Student: The target is a PH domain-containing protein from Pseudomonadota: MSKLRLLQASAAADKAWMIEVRKLFGERDAGMARFHGRATGEPGTHLRELYDCYVKAQDAYDAR

The starting nanobody, numbered sequentially along the chain, is: QVQLQESGGGLVQAGGSLRLSCAASGRTDSIAVMGWFRKAPGKEREFVAAIDTRFGIIYYADSVKGRFAFSRDNAKNTVYLQMNSLKPEDTAVYYCVATRRPGRPSYDEESYPYWGQGTQVTVSS

Predicted starting complex, target first:
Amino acid sequence: MSKLRLLQASAAADKAWMIEVRKLFGERDAGMARFHGRATGEPGTHLRELYDCYVKAQDAYDAR
Amino acid sequence: QVQLQESGGGLVQAGGSLRLSCAASGRTDSIAVMGWFRKAPGKEREFVAAIDTRFGIIYYADSVKGRFAFSRDNAKNTVYLQMNSLKPEDTAVYYCVATRRPGRPSYDEESYPYWGQGTQVTVSS
């Protein structure tokens, strides 16, 4: 997979994760949730699934 | 890979000011958080300030809030720490830090795989 396609996949995963963070914590508190490490989500939750997807996409981009 | 280079440290009298700079190079477009930690003799490393690049929100340790001002120049991938009203307790080596992976608490030193060499700030009484 090309570097550009990996970057696009990482950006899409990042966007999906941030939508869920904003949904769960609210627009005002999303940044604070990230600061405290709460944006990674509890195991088994949709938030954790999206965070894990983002990490995997970024790792693939970084390895290319 | 992110490389960080600090500058601006030095010796200053209590009540004085210094401005630290940290230039980032490498994969700067993927930096999620940039910040500053400090290490005083006989103390553990202490969180000073950080910026979450996604939200643009800046966080400060209580001990420096109101005296230090963090800013970022996106065009130069550089962050600054303006340190005013300096106290002898602010004497430390100041480290620029960065991570490409948000998730862990920003005030934990283990959140940051990238560290500069440090710049010494000495505040005399």

Tutor: All structures and effects of edits here are inferred from computer predictions rather than measured.

Student: What does the binder edit Ser106Val in CDR3 do?

Tutor: It ranks worse, so the starting design remains the incumbent. Either residue lies against target Phe35 and shares a backbone hydrogen bond with it. Binder Tyr59, however, loses its contacts with target Met32, which may outweigh small gains elsewhere.

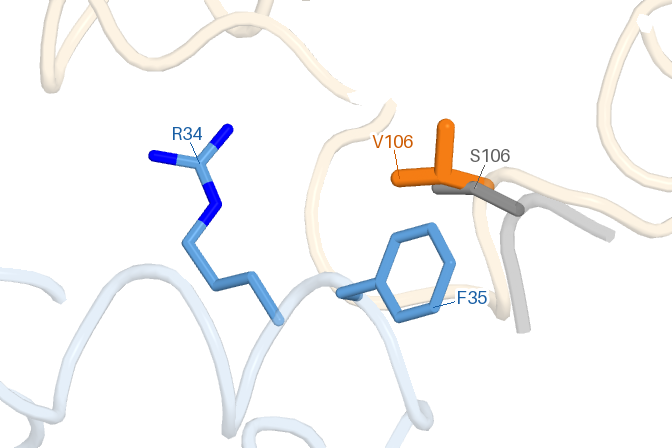
Ser106Val beside target Arg34 and Phe35, with the old side chain gray, the new one orange and target residues blue. Dashes in these pictures mark polar contacts in a single prediction; the description keeps to bonds found in a majority of the models.

Student: And Pro102Ala, in the same loop?

Tutor: That ranks better and becomes the incumbent. Proline sits against target Trp17, Arg34 and Tyr54. Alanine keeps both aromatic neighbors, and its backbone hydrogen bond moves from target Tyr51 to Tyr54. Binder Arg27 and Asp29 also reach target Tyr61. Removing proline's ring may let the loop settle more comfortably.

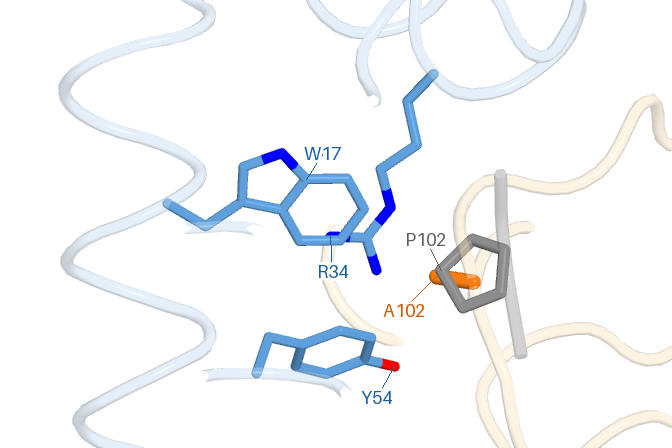
Pro102Ala with target Trp17, Arg34 and Tyr54.

Student: How does Ile57Asp in CDR2 fare?

Tutor: It ranks better and is carried forward. Both side chains only graze target Gly31, so local contacts don't explain the gain. A polar group may suit this edge better than a greasy one. Elsewhere, binder Ala50 now meets target Phe35, while some contacts with target Tyr61 and Asp62 disappear.

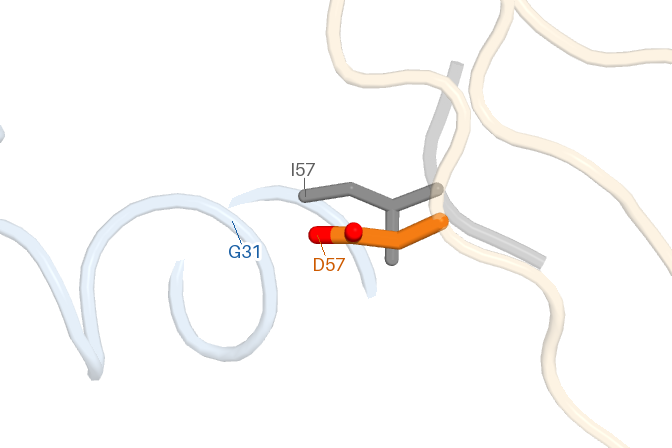
Ile57Asp near target Gly31.

Student: What about Tyr107Arg in CDR3?

Tutor: This step ranks far worse and is dropped. Tyrosine rests against target His36, whereas the arginine variant cannot be placed reliably on the target. A flexible, charged chain is probably a poor substitute for the ring.

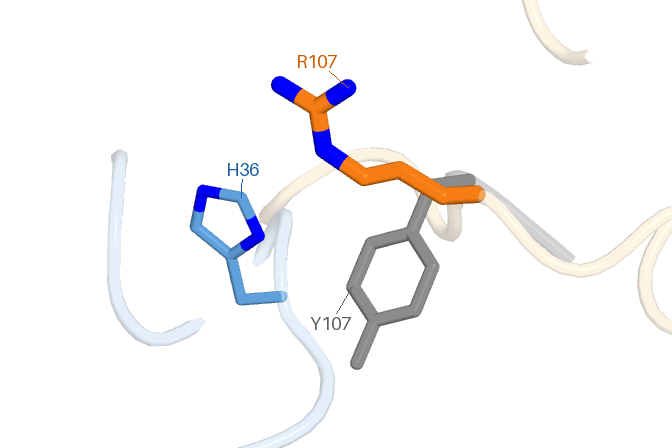
Tyr107Arg overlaid on the incumbent's pose, beside target His36.

Student: What happens with Asp52Glu in CDR2?

Tutor: The design ranks far worse, so aspartate stays. It forms a salt bridge with target Arg34, and with glutamate no dependable complex emerges. The charge is unchanged, which suggests that side-chain length matters here.

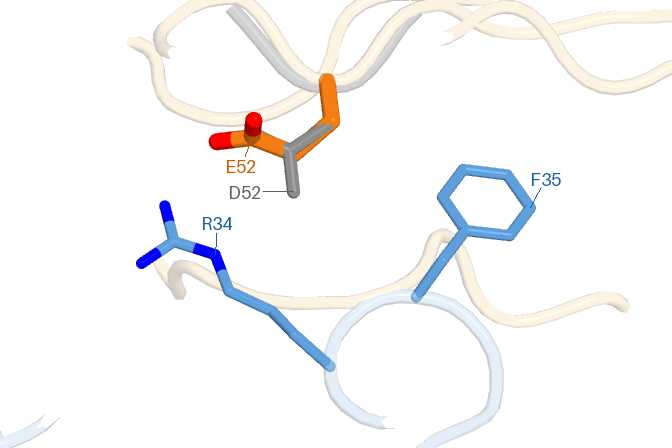
Asp52Glu overlaid on the incumbent's pose, with target Arg34 and Phe35.

Student: And Arg27Met in CDR1?

Tutor: It ranks about the same, and the incumbent stands. Arginine hydrogen-bonds to the backbone of target Tyr61, Asp62 and Arg64, but sits near the target's positive Lys3. Methionine simply leans on Lys3 and Tyr61. Lost bonds and relieved repulsion may cancel.

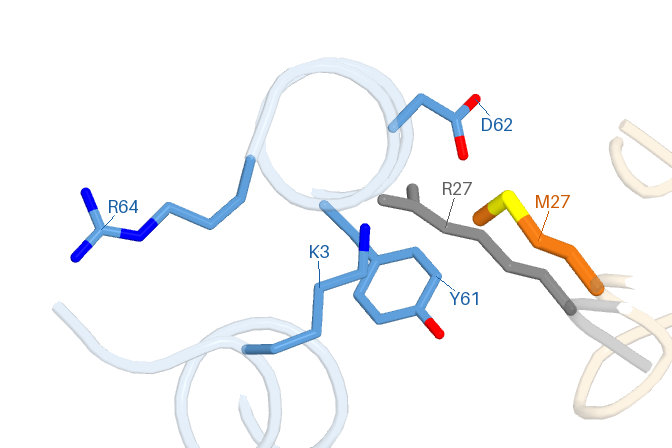
Arg27Met among target Lys3, Tyr61, Asp62 and Arg64.

Student: What does Ala102Gly do in CDR3?

Tutor: Glycine ranks far worse, so alanine is kept. In the incumbent it nestles against target Trp17, Arg34 and Tyr54; without its methyl group, the binder's placement is uncertain. Glycine may both leave a gap and loosen the loop.

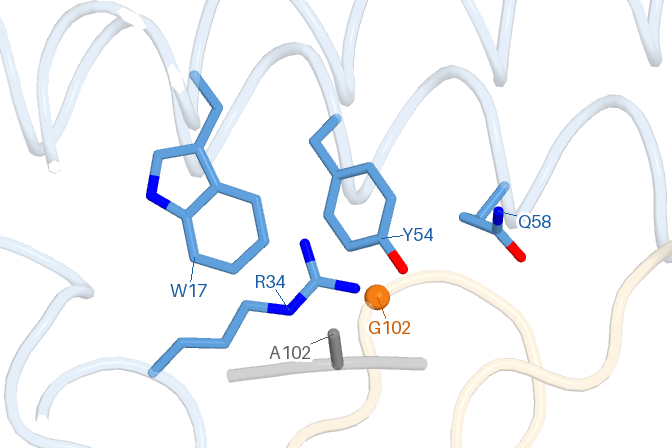
Ala102Gly overlaid on the incumbent's pose, with target Trp17, Arg34, Tyr54 and Gln58.

Student: How about Val33Ser in CDR1?

Tutor: That ranks far worse and is discarded, with no trustworthy arrangement predicted. Valine only brushes target Phe35, too little to explain the drop. Its hydrophobic bulk may instead support the binder's own loops.

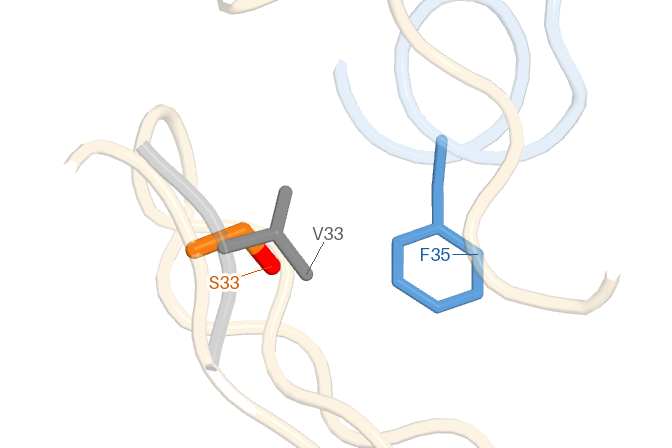
Val33Ser overlaid on the incumbent's pose, near target Phe35.

Student: What comes of Asp57Arg in CDR2?

Tutor: It ranks far worse, and aspartate remains. Aspartate hardly reaches target Gly31, yet the arginine variant has no convincing placement. Since neutral isoleucine allows a complex, arginine's length or positive charge may be the trouble, perhaps because target Arg28 is nearby.

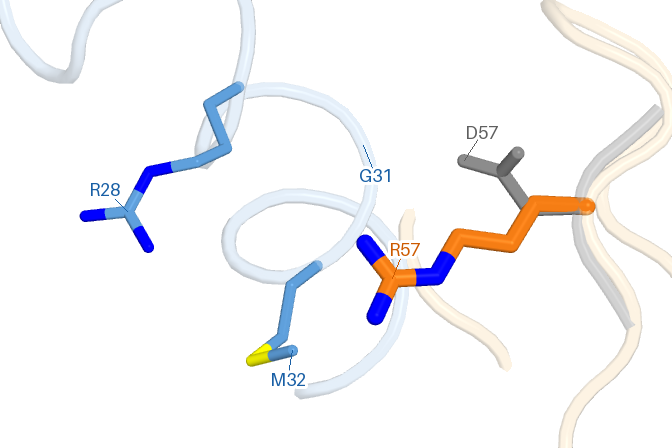
Asp57Arg overlaid on the incumbent's pose, with target Arg28, Gly31 and Met32.

Student: And Arg100Leu in CDR3?

Tutor: The ranking hardly moves, so the edit is not adopted. A salt bridge with target Asp62 gives way to simple packing, and the backbone hydrogen bond shifts from target Tyr54 to Gln58. That salt bridge appears dispensable.

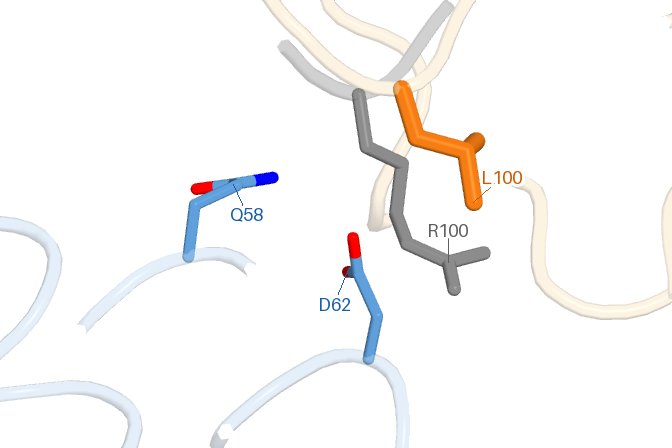
Arg100Leu with target Gln58 and Asp62.

Student: Where does Tyr107Ser in CDR3 rank?

Tutor: Far worse than the incumbent, which keeps its tyrosine against target His36. No reliable complex is predicted. Serine offers a hydroxyl and arginine offers length, but neither substitutes, so the aromatic ring is probably what counts.

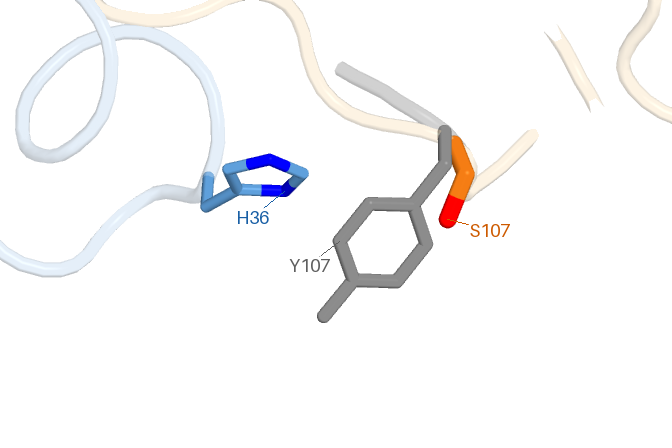
Tyr107Ser overlaid on the incumbent's pose, beside target His36.

Student: What does Ser106Val do on the present incumbent?

Tutor: Here it ranks far better, giving a new incumbent. Valine gives up serine's side-chain hydrogen bond to the backbone of target Phe35, but keeps the backbone pairing and lays a hydrophobic group against that residue. Binder Asp52 also meets Phe35 as binder Phe47 and Ala50 leave it, and binder Arg54 gains target Ala11 and Lys15.

The same edit ranks worse on the starting design. Pro102Ala and Ile57Asp may seat the binder in a way that suits valine, though their contributions to this reversal cannot be separated.

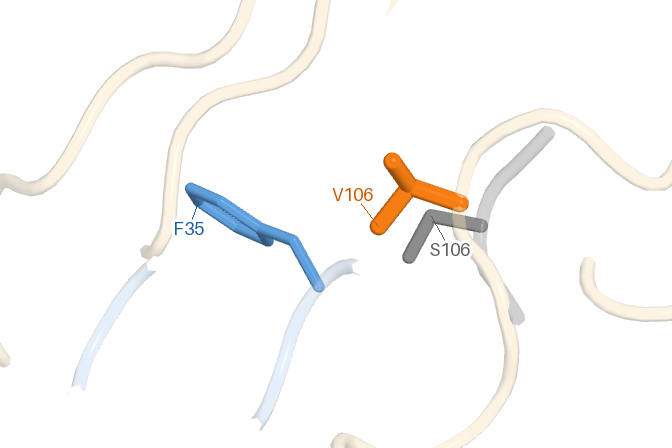
Ser106Val against target Phe35.

Student: How does Ala102Phe in CDR3 turn out?

Tutor: Phenylalanine ranks far worse and is rejected. It keeps alanine's contacts with target Trp17 and Tyr54 and adds Asp14 and Arg34. Meanwhile binder Arg54, Phe55 and Asp57 lose touch with target Lys15, Asp14 and Gly31, respectively. The bulky ring may wedge CDR2 away.

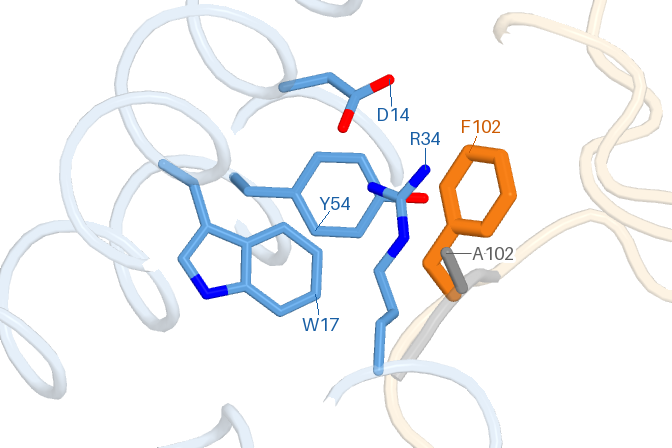
Ala102Phe among target Asp14, Trp17, Arg34 and Tyr54.

Student: What about Phe55Tyr in CDR2?

Tutor: The two rank about level, and phenylalanine stays. Both rings lie against target Asp14, Met18 and Arg34. Tyrosine adds a hydrogen bond to Asp14 but loses target Lys15, apparently an even trade.

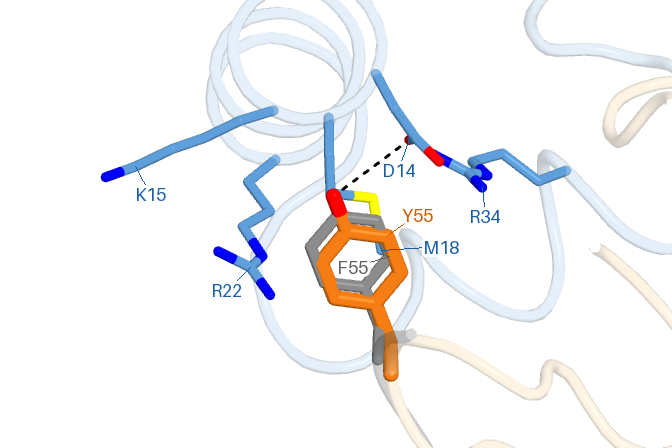
Phe55Tyr with target Asp14, Lys15, Met18, Arg22 and Arg34.

Student: And Ile51Thr, also in CDR2?

Tutor: This step ranks far worse, leaving the incumbent in place. Isoleucine only skims target Phe35, and threonine makes no consistent contact. Binder Arg54 and Phe55 lose target Lys15, and binder Asp57 loses target Gly31, so isoleucine may brace the loop from within.

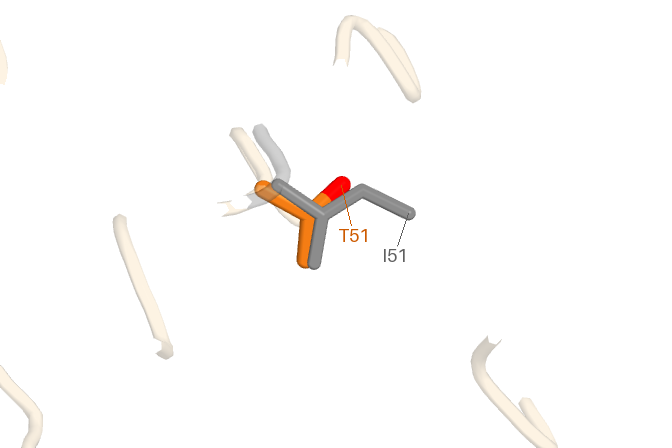
Ile51Thr, with no target residue close enough to draw.

Student: What does Tyr59Leu do in that loop?

Tutor: It makes little difference to the ranking and is not kept. Tyrosine covers target Met32, Phe35 and His36, and leucine still covers the first two. Hydrophobic contact with that pair seems sufficient.

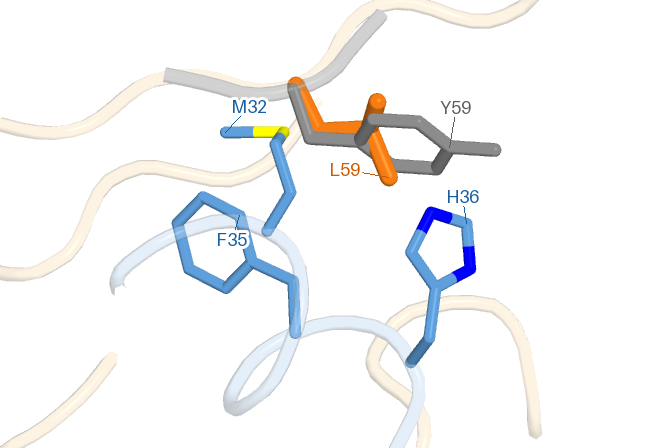
Tyr59Leu beside target Met32, Phe35 and His36.

Student: How does Arg100Phe in CDR3 compare?

Tutor: It ranks about the same, so arginine remains. The backbone hydrogen bonds to target Tyr54 and Gln58 persist, while the ring rests on target Asp62 in place of the salt bridge. As with leucine, the backbone seems to matter more than the charge.

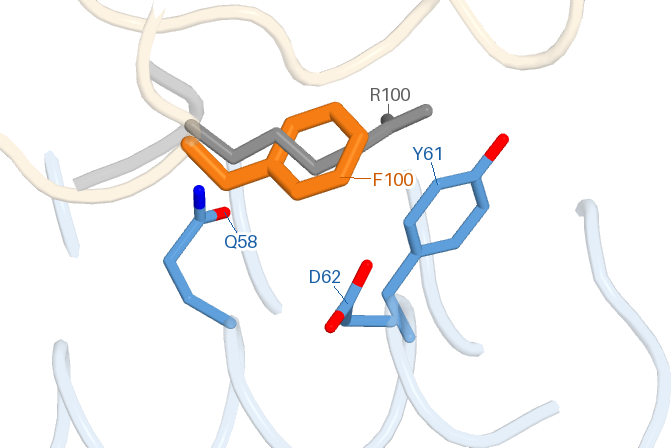
Arg100Phe with target Gln58, Tyr61 and Asp62.

Student: Which design comes out best overall?

Tutor: The one carrying Ile57Asp, Pro102Ala and Ser106Val. It ranks far better than the start, and its interface is confidently predicted. Its sequence is: QVQLQESGGGLVQAGGSLRLSCAASGRTDSIAVMGWFRKAPGKEREFVAAIDTRFGDIYYADSVKGRFAFSRDNAKNTVYLQMNSLKPEDTAVYYCVATRRAGRPVYDEESYPYWGQGTQVTVSS

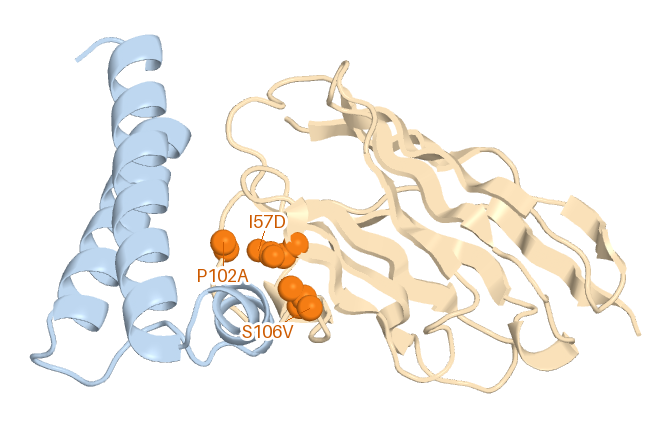
The whole final complex, with the target pale blue, the binder pale orange and the side chains changed by Ile57Asp, Pro102Ala and Ser106Val as orange spheres.

Student: So what does this target want from a binder?

Tutor: The predictions favor a close fit around target Arg34, Phe35 and His36. On the binder, that means a short acid at 52 for the salt bridge, an aromatic ring at 107 and, once Ala102 and Asp57 are present, valine at 106. Against target Trp17 and Tyr54 they favor a small side chain at binder position 102, where alanine beats proline, glycine and phenylalanine. They also favor aspartate at 57 and keeping the binder's hydrophobic Val33 and Ile51, probably as internal supports.

There is more freedom elsewhere on the binder: 27 accepts methionine, 55 tyrosine, 59 leucine, and 100 leucine or phenylalanine, all without clear gain. The predictions argue against lengthening the acid at 52, putting arginine at 57, removing the ring at 107, emptying or overfilling 102, and placing small polar residues at 33 or 51.